# Designing a nanobody against RNA polymerase subunit alpha

The target, from Blastopirellula DNA-directed RNA polymerase subunit alpha: MTRIPLNAAAQESESLMSKLEMSTAEIGLTVRTTNCLEERGIFTVRDLLNCTRADLLSISNFGEKTLEEVYASLESIGFYRKARQAMAV

The starting nanobody, numbered sequentially along its chain: QVQLQESGGGLVQAGGSLRLSCAASGSISIFRYRGWYRQAPGKEREFVAAISTSGTTYYRDSVKGRFTISRDNAKNTVYLQMNSLKPEDTAVYYCAAGRIYAGSRIDYWGQGTQVTVSS

Co-folded model of the target and the binder:
Amino acid sequence: MTRIPLNAAAQESESLMSKLEMSTAEIGLTVRTTNCLEERGIFTVRDLLNCTRADLLSISNFGEKTLEEVYASLESIGFYRKARQAMAV
Amino acid sequence: QVQLQESGGGLVQAGGSLRLSCAASGSISIFRYRGWYRQAPGKEREFVAAISTSGTTYYRDSVKGRFTISRDNAKNTVYLQMNSLKPEDTAVYYCAAGRIYAGSRIDYWGQGTQVTVSS
């Protein structure tokens, strides 16, 4: 009987789960940006990834520049924007 | 349907303490967060504190160290212990509950309870 080793997919899933529970304050966002997100009940990476672009742009004092800050921070921890990855479609 | 009822507001001198309670009725198993927001006259509503189903707590910077959010699952109640109160804490405090998707939306709000801190 061959034992199934811990593979990259299993490790990636555990690492991904850990990152999803990181607070928005832990991923390098400015205090201003973190405050904007908290005012709308967005506290973790998981919450943030569940927001659409339109959801985020509806936040007071949260424009395109702030949105790019958020996307850059997410990309720095391994979460890439779906639209760029779906470019070949 | 879920209903949220706040209690514990009132008038207090600066430096004093109050404990707010938010009892929930109905099924709350779908909510990822429960918390407190506040709104002072002429100001936008602002986040105060939240607690997740896992027990993780979040605080507005201006209240860290003074306010503590907690819960009693048996009573389906969330508490906000407010210490070292300041006049700028004067506001209507709203209990809130939100689903897994928190985006920009809170699903349920209480009626609000007035907290007034006199100088």

All structures and binding effects here are computed, and none has been tested experimentally.

1. Changing the nanobody's isoleucine 100 to arginine, tyrosine 101 to phenylalanine and glycine 103 to phenylalanine is predicted to lower binding. All sit in the CDR3 loop, where Ile100 grazes the target's Asn50, Gly103 brushes its Ile42 and Cys51, and Tyr101 has no lasting contact. The variant cannot be placed reliably, so crowding by the larger side chains is only a guess. The starting design remains the running best.

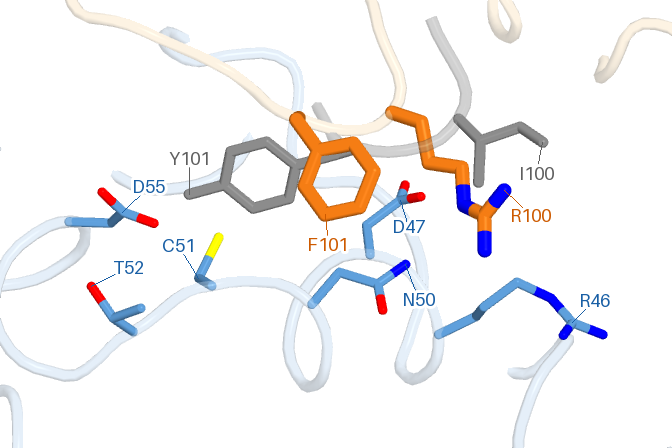
Isoleucine 100 to arginine and tyrosine 101 to phenylalanine, with old side chains gray, new ones orange and target residues, including Asp47 and Asn50, blue. Each close-up shows one of several predicted models, with close polar atoms joined by dashes; the text goes by what most predictions agree on, which may be fewer bonds.

2. For arginine 32 to threonine, tyrosine 58 to asparagine and arginine 105 to alanine, the prediction in a word is worse. In the running best, CDR1's Arg32 forms salt bridges with the target's Glu21 and Asp47, CDR2's Tyr58 rests on target Phe43, and CDR3's Arg105 only skims the surface. No dependable pose emerges, plausibly because the charge pairing and aromatic packing are removed together.

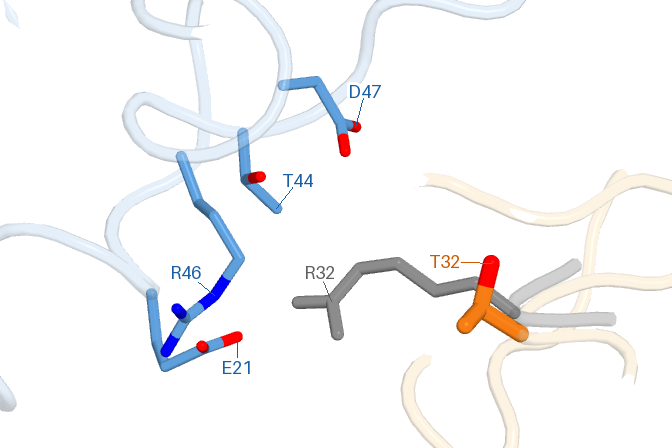
Arginine 32 to threonine, overlaid on the earlier pose beside target Glu21 and Asp47.

3. As a result of changing tyrosine 33 to histidine, glycine 98 to phenylalanine and arginine 105 to phenylalanine, predicted affinity rises. In CDR1, His33 keeps the tyrosine's packing against target Phe43 and Asp47 and its hydrogen bond to the latter. Phe98 lies against target Arg40 and Gly41, where glycine had no steady contact, and Phe105 also meets that arginine. The pose shifts, bringing the nanobody's Ile100 against target Ile42 and Asp47, and its Arg32 against target Arg46. The added CDR3 rings probably help, though no change is isolated. This becomes the running best.

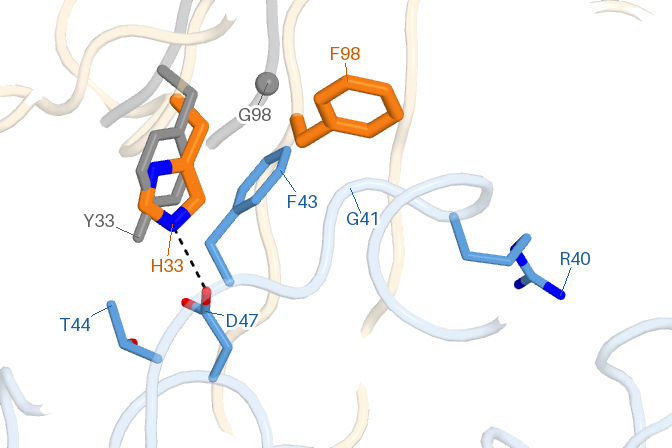
Tyrosine 33 to histidine and glycine 98 to phenylalanine, with target Arg40, Gly41, Phe43 and Asp47.

4. Modelled with the target, the alanine 102 to proline variant seems to bind about as well as the running best. This CDR3 position swaps a backbone hydrogen bond to target Asn50 for packing against the same residue. The trade appears even, and the change is not kept.

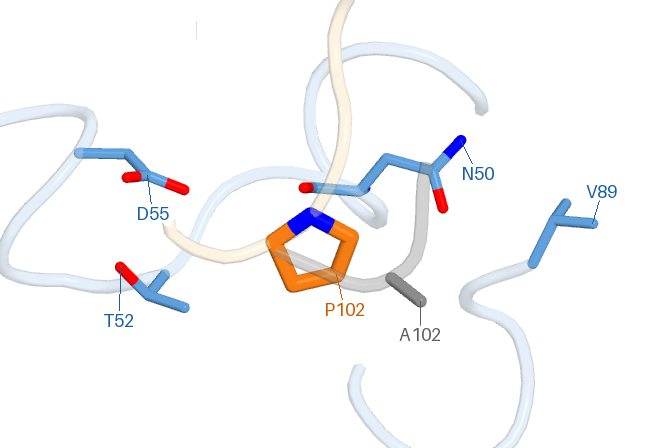
Alanine 102 to proline, near target Asn50, Thr52 and Asp55.

5. On this prediction, changing histidine 33 to serine, phenylalanine 98 to glutamine and glycine 103 to tyrosine would make binding far weaker. The rings that met target Phe43, Asp47 and Arg40 are gone, and a bulky residue replaces the glycine whose backbone bonded to that of target Asn50. Any of these could matter, and the model offers no trustworthy arrangement to inspect.

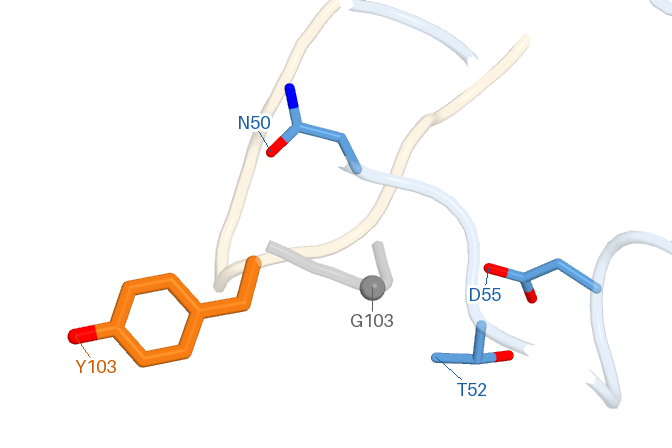
Glycine 103 to tyrosine, overlaid on the earlier pose near target Asn50 and Asp55.

6. For histidine 33 to serine, alanine 50 to isoleucine and isoleucine 100 to valine, the computed call is greatly weakened binding. The nanobody's small Ala50, in CDR2, sits against target Phe43, where isoleucine may not fit. Valine shortens a side chain that touched target Ile42, Asp47 and Asn50. The new contacts are uncertain, but serine 33, shared with the previous trial, is a suspect.

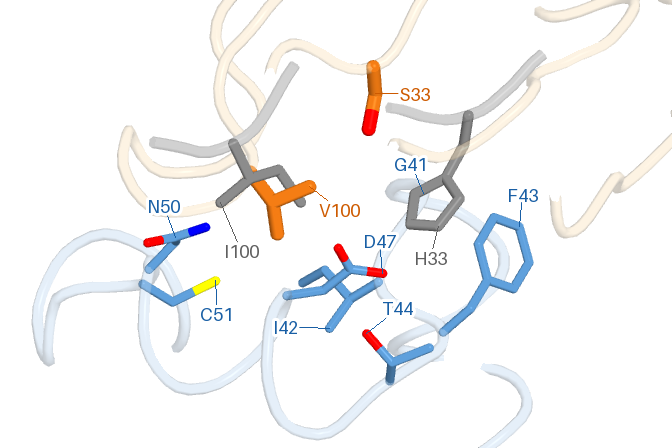
Isoleucine 100 to valine and histidine 33 to serine, with target Ile42, Phe43 and Asp47.

7. Introducing tyrosine 101 to valine, alanine 102 to proline and isoleucine 106 to glutamate is expected to raise binding. Val101 grazes target Asn50 as the tyrosine did, Pro102 packs against it, and position 106 still has no steady partner. The backbone hydrogen bonds from nanobody positions 102 and 103 to that asparagine are lost, so the contacts do not explain the gain. All three changes enter the running best.

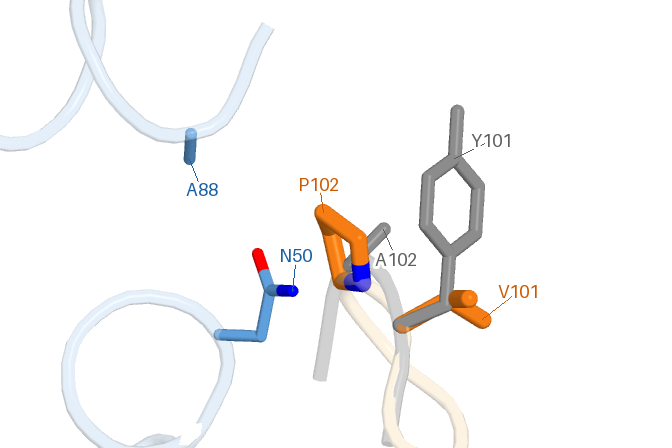
Alanine 102 to proline and tyrosine 101 to valine, with target Asn50 and Ala88.

8. Summed up briefly, the prediction for phenylalanine 98 to asparagine, isoleucine 100 to leucine and phenylalanine 105 to tryptophan is much worse. The original side chains form a hydrophobic CDR3 surface over the target's Arg40, Gly41 and Ile42. Making one polar while reshaping the others probably spoils that fit, and the variant finds no convincing placement.

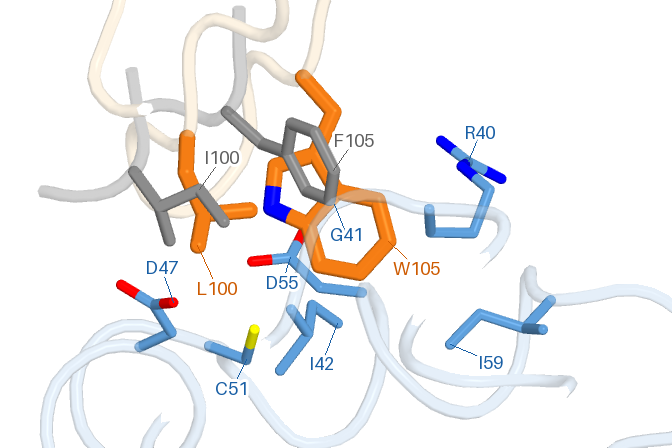
Phenylalanine 105 to tryptophan and isoleucine 100 to leucine, with target Arg40, Ile42 and Asp47.

9. As a result of changing arginine 99 to valine, the nanobody gains predicted affinity. Neither side chain holds a contact with the target, but nearby Phe105 gains a backbone hydrogen bond with target Arg40 and packing against target Asp55 and Ile59. The nanobody's Arg32 meanwhile stops packing against target Arg46. Valine may act indirectly, favoring a CDR3 shape that seats Phe105 better. It is carried forward.

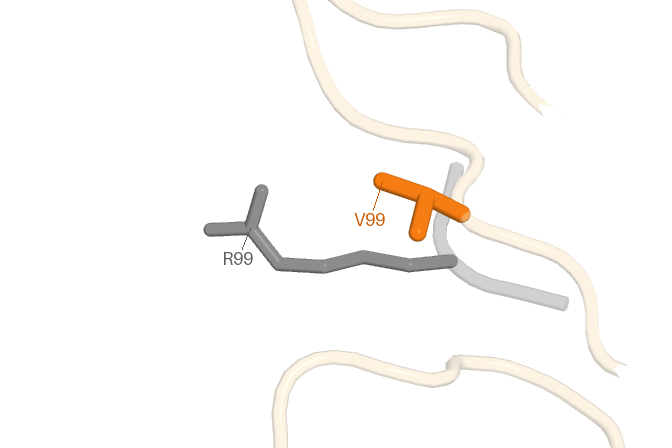
Arginine 99 to valine, with no target residue close enough to draw.

10. The variant with histidine 33 to phenylalanine, phenylalanine 105 to glutamine and aspartate 107 to tyrosine looks, as modelled, like a far weaker binder. Phenylalanine cannot supply histidine's hydrogen bond to target Asp47, and polar glutamine seems a poor match for target Ile42, Cys51 and Ile59. CDR3's Asp107 had leaned on target Arg40. With no reliable pose, these remain inferences from the old contacts.

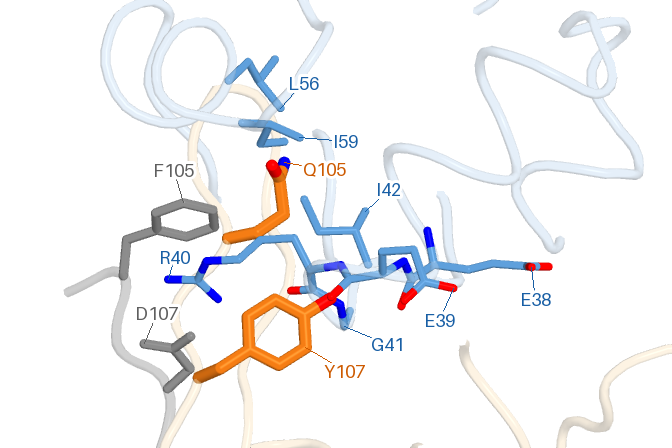
Phenylalanine 105 to glutamine and aspartate 107 to tyrosine, overlaid on the earlier pose near target Arg40, Ile42 and Ile59.

11. By this prediction, changing arginine 32 to phenylalanine, tyrosine 58 to tryptophan and aspartate 107 to serine would weaken binding sharply. Phe32 loses the salt bridges to target Glu21 and Asp47 and a hydrogen bond to target Thr44, while Ser107 lets go of target Arg40. Trp58 still covers target Phe43 and reaches Thr44 beside it, but the pose shifts and the nanobody's His33 no longer packs against target Asp47. The lost salt bridges are a likely cause.

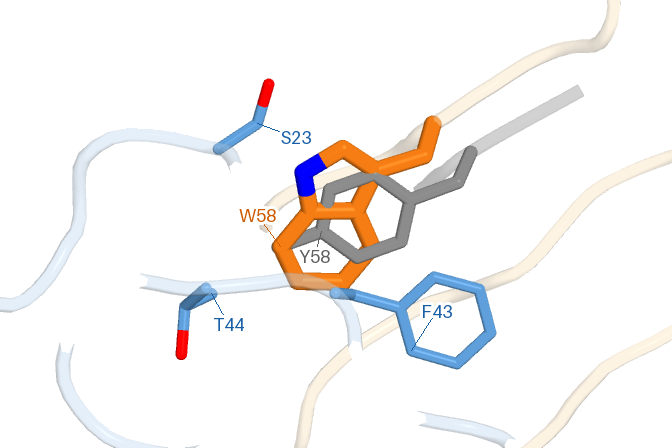
Tyrosine 58 to tryptophan, with target Ser23, Phe43 and Thr44.

12. With alanine 50 to phenylalanine, isoleucine 100 to methionine and aspartate 107 to glutamate, computed binding falls far below the running best. Each change lengthens a side chain already touching the target: position 50 at its Phe43, 100 at its Ile42 and Asp47, and 107 at its Arg40. Crowding is plausible, although the complex is too uncertain to show it.

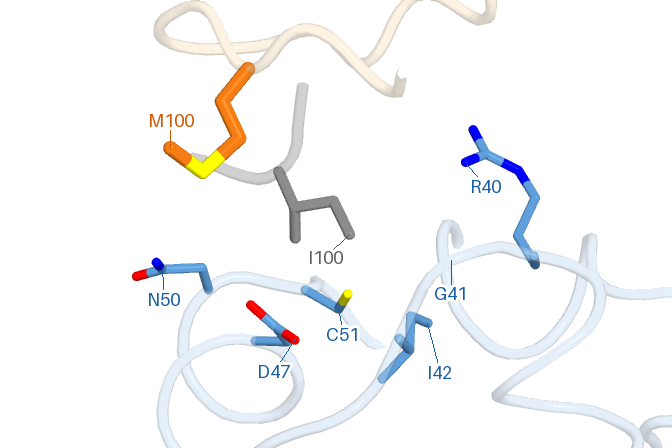
Isoleucine 100 to methionine, overlaid on the earlier pose near target Ile42, Asp47 and Asn50.

13. Introducing isoleucine 100 to leucine, phenylalanine 105 to tryptophan and glutamate 106 to arginine is predicted to lower binding greatly. Leu100 loses target Ile42 and only brushes target Asp47 and Asn50, suggesting that the position of the side chain's branch matters. Trp105 hydrogen-bonds to the backbone of target Arg40 but stops packing against it and target Ile59. The nanobody's Arg106 and Asp107 make no steady contact with that arginine either. A new backbone hydrogen bond from Gly103 to target Asp55 apparently cannot compensate.

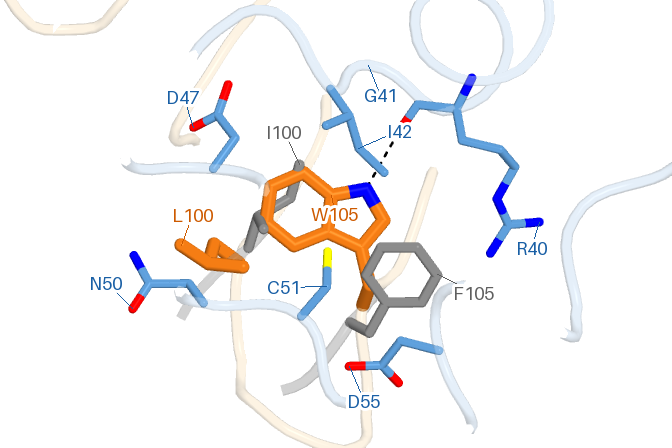
Phenylalanine 105 to tryptophan and isoleucine 100 to leucine, with target Arg40, Ile42, Asn50 and Asp55.

14. In a word, the forecast for arginine 34 to methionine is worse. This CDR1 position has no lasting contact with the target before or after, so the contacts leave the result unexplained.

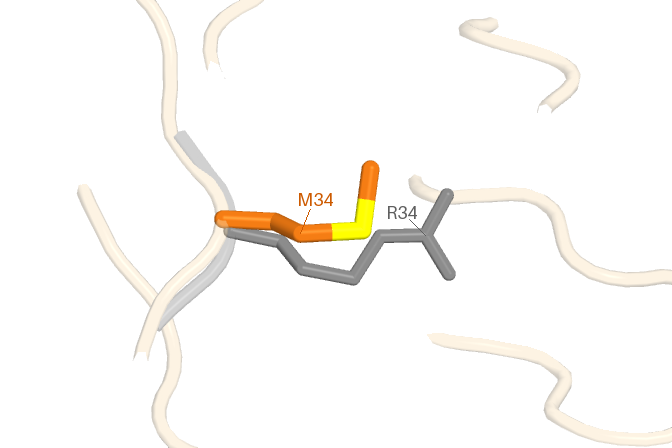
Arginine 34 to methionine, with no target residue within drawing range.

15. After changing phenylalanine 98 to aspartate, phenylalanine 105 to glutamate and glutamate 106 to tyrosine, much of the predicted affinity is lost. Both rings lay against target Arg40, which Glu106 only grazed. Acids might look like natural partners for an arginine, yet the variant has no well-defined pose. This patch seems to reward nonpolar packing more than opposite charge.

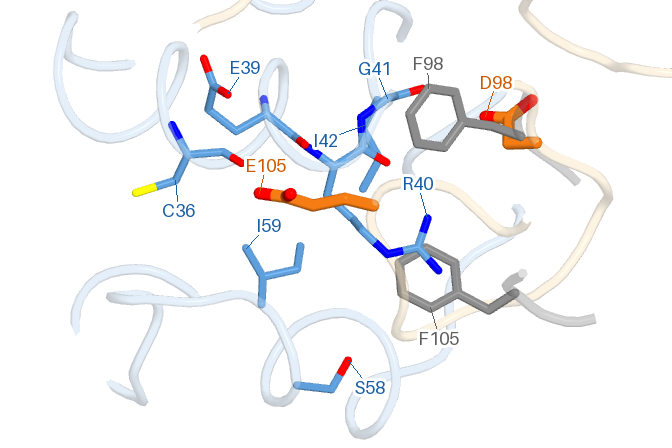
Phenylalanine 105 to glutamate and phenylalanine 98 to aspartate, overlaid on the earlier pose near target Arg40, Gly41 and Ile42.

16. The phenylalanine 105 to tryptophan variant, modelled in complex, appears to be a much weaker binder. Tryptophan still touches target Arg40 and Cys51 but gives up the target's Ile42, Asp55 and Ile59. Elsewhere in the nanobody, Asp107 leaves target Arg40, and Gly103 regains its backbone bond to target Asn50. This change stands alone, so the loss belongs to position 105, where the larger ring probably cannot settle as snugly.

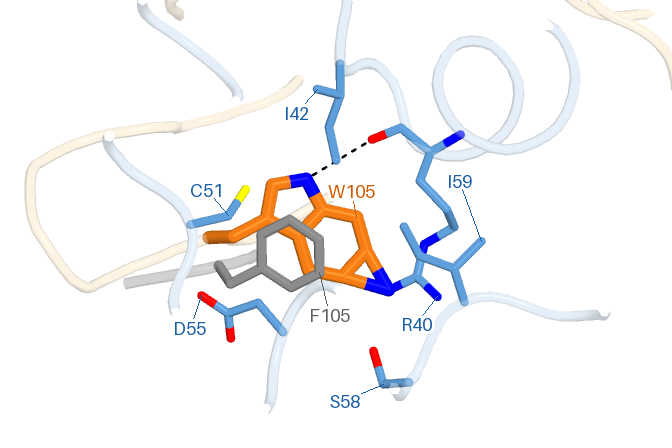
Phenylalanine 105 to tryptophan, among target Arg40, Ile42, Cys51, Asp55 and Ile59.

17. On this prediction, histidine 33 to tyrosine, tyrosine 58 to phenylalanine and proline 102 to glycine would make binding far weaker. The old residues at 33 and 58 met target Phe43, and the proline met target Asn50. The variant cannot be positioned with confidence. Tyrosine 33 made the same contacts as histidine in the starting design, so it may suit only that earlier pose, or glycine may loosen CDR3.

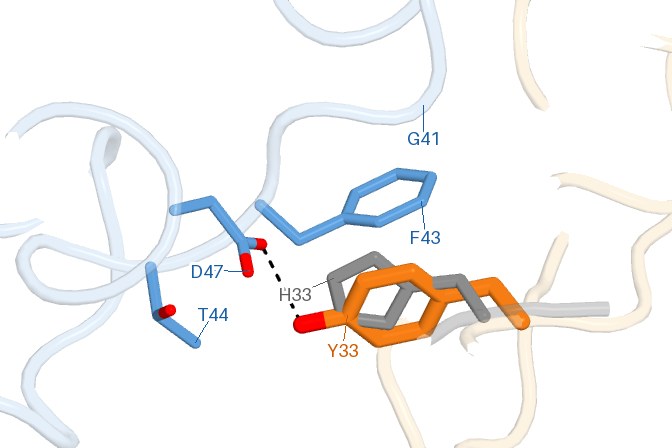
Histidine 33 to tyrosine, with target Phe43, Thr44 and Asp47.

18. For isoleucine 28 to threonine, phenylalanine 31 to isoleucine and aspartate 107 to serine, the computed call is improved binding. Neither CDR1 position engages the target before or after, and Ser107 merely brushes target Arg40, where aspartate packed. The contacts do not account for the gain, but it suggests serine was not the main problem in trial 11. All three changes join the running best.

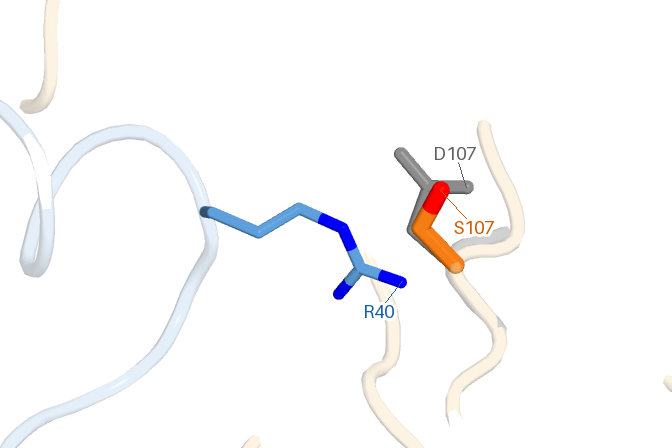
Aspartate 107 to serine, beside target Arg40.

19. Changing histidine 33 to valine is expected to lower binding steeply. Histidine packs against target Phe43 and Asp47 and hydrogen-bonds to the aspartate. Valine has neither a flat ring nor a polar group, which may be why no clear pose remains. The running best is unchanged.

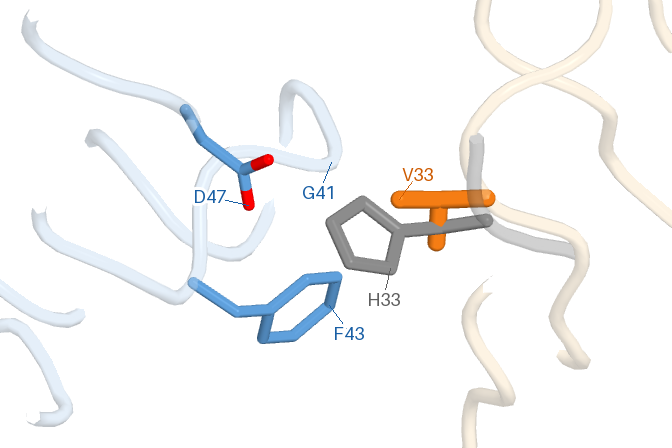
Histidine 33 to valine, with target Gly41, Phe43 and Asp47.

The overall best design comes from trial 18, also carries the changes of trials 3, 7 and 9, and has a confidently modelled interface. It is predicted to bind far better than the start: QVQLQESGGGLVQAGGSLRLSCAASGSTSIIRHRGWYRQAPGKEREFVAAISTSGTTYYRDSVKGRFTISRDNAKNTVYLQMNSLKPEDTAVYYCAAFVIVPGSFESYWGQGTQVTVSS

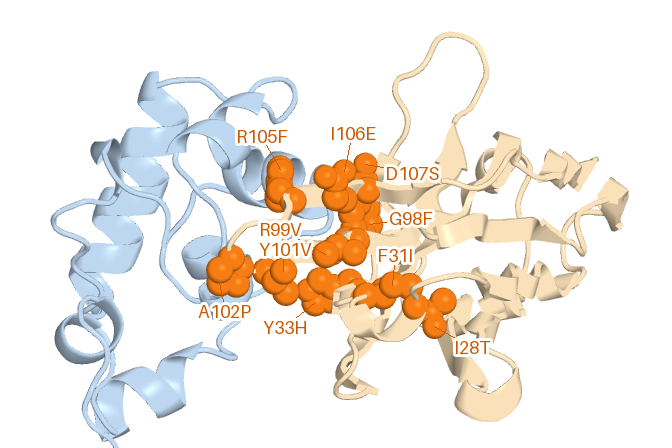
The final complex, with the target pale blue, the nanobody pale orange and side chains that differ from the start as orange spheres.

The predictions favor a nanobody that covers the target's stretch from Glu38 to Phe43 and gives nearby acids polar partners. Arg32 supplies a positive charge for target Glu21 and Asp47, and His33 offers a compact, hydrogen-bonding ring at target Phe43 and Asp47. The nanobody's small Ala50 and aromatic Phe47 and Tyr58 also surround that phenylalanine. Its framework Tyr37 and Phe47, never varied, hold target Glu38 and Glu39.

In CDR3, the predictions favor closely fitted hydrophobic side chains: Phe98 over target Arg40 and Gly41, Ile100 against target Ile42 and Asp47, and Phe105 among target Arg40, Ile42, Cys51, Asp55 and Ile59. Away from direct contact, they prefer valine to arginine at nanobody position 99 and arginine to methionine at 34. The clearest things to avoid are valine at 33 and tryptophan at 105. Combined changes also argue, less directly, against removing Arg32, enlarging Ala50, reshaping Ile100, or putting polar or acidic side chains at 98 and 105.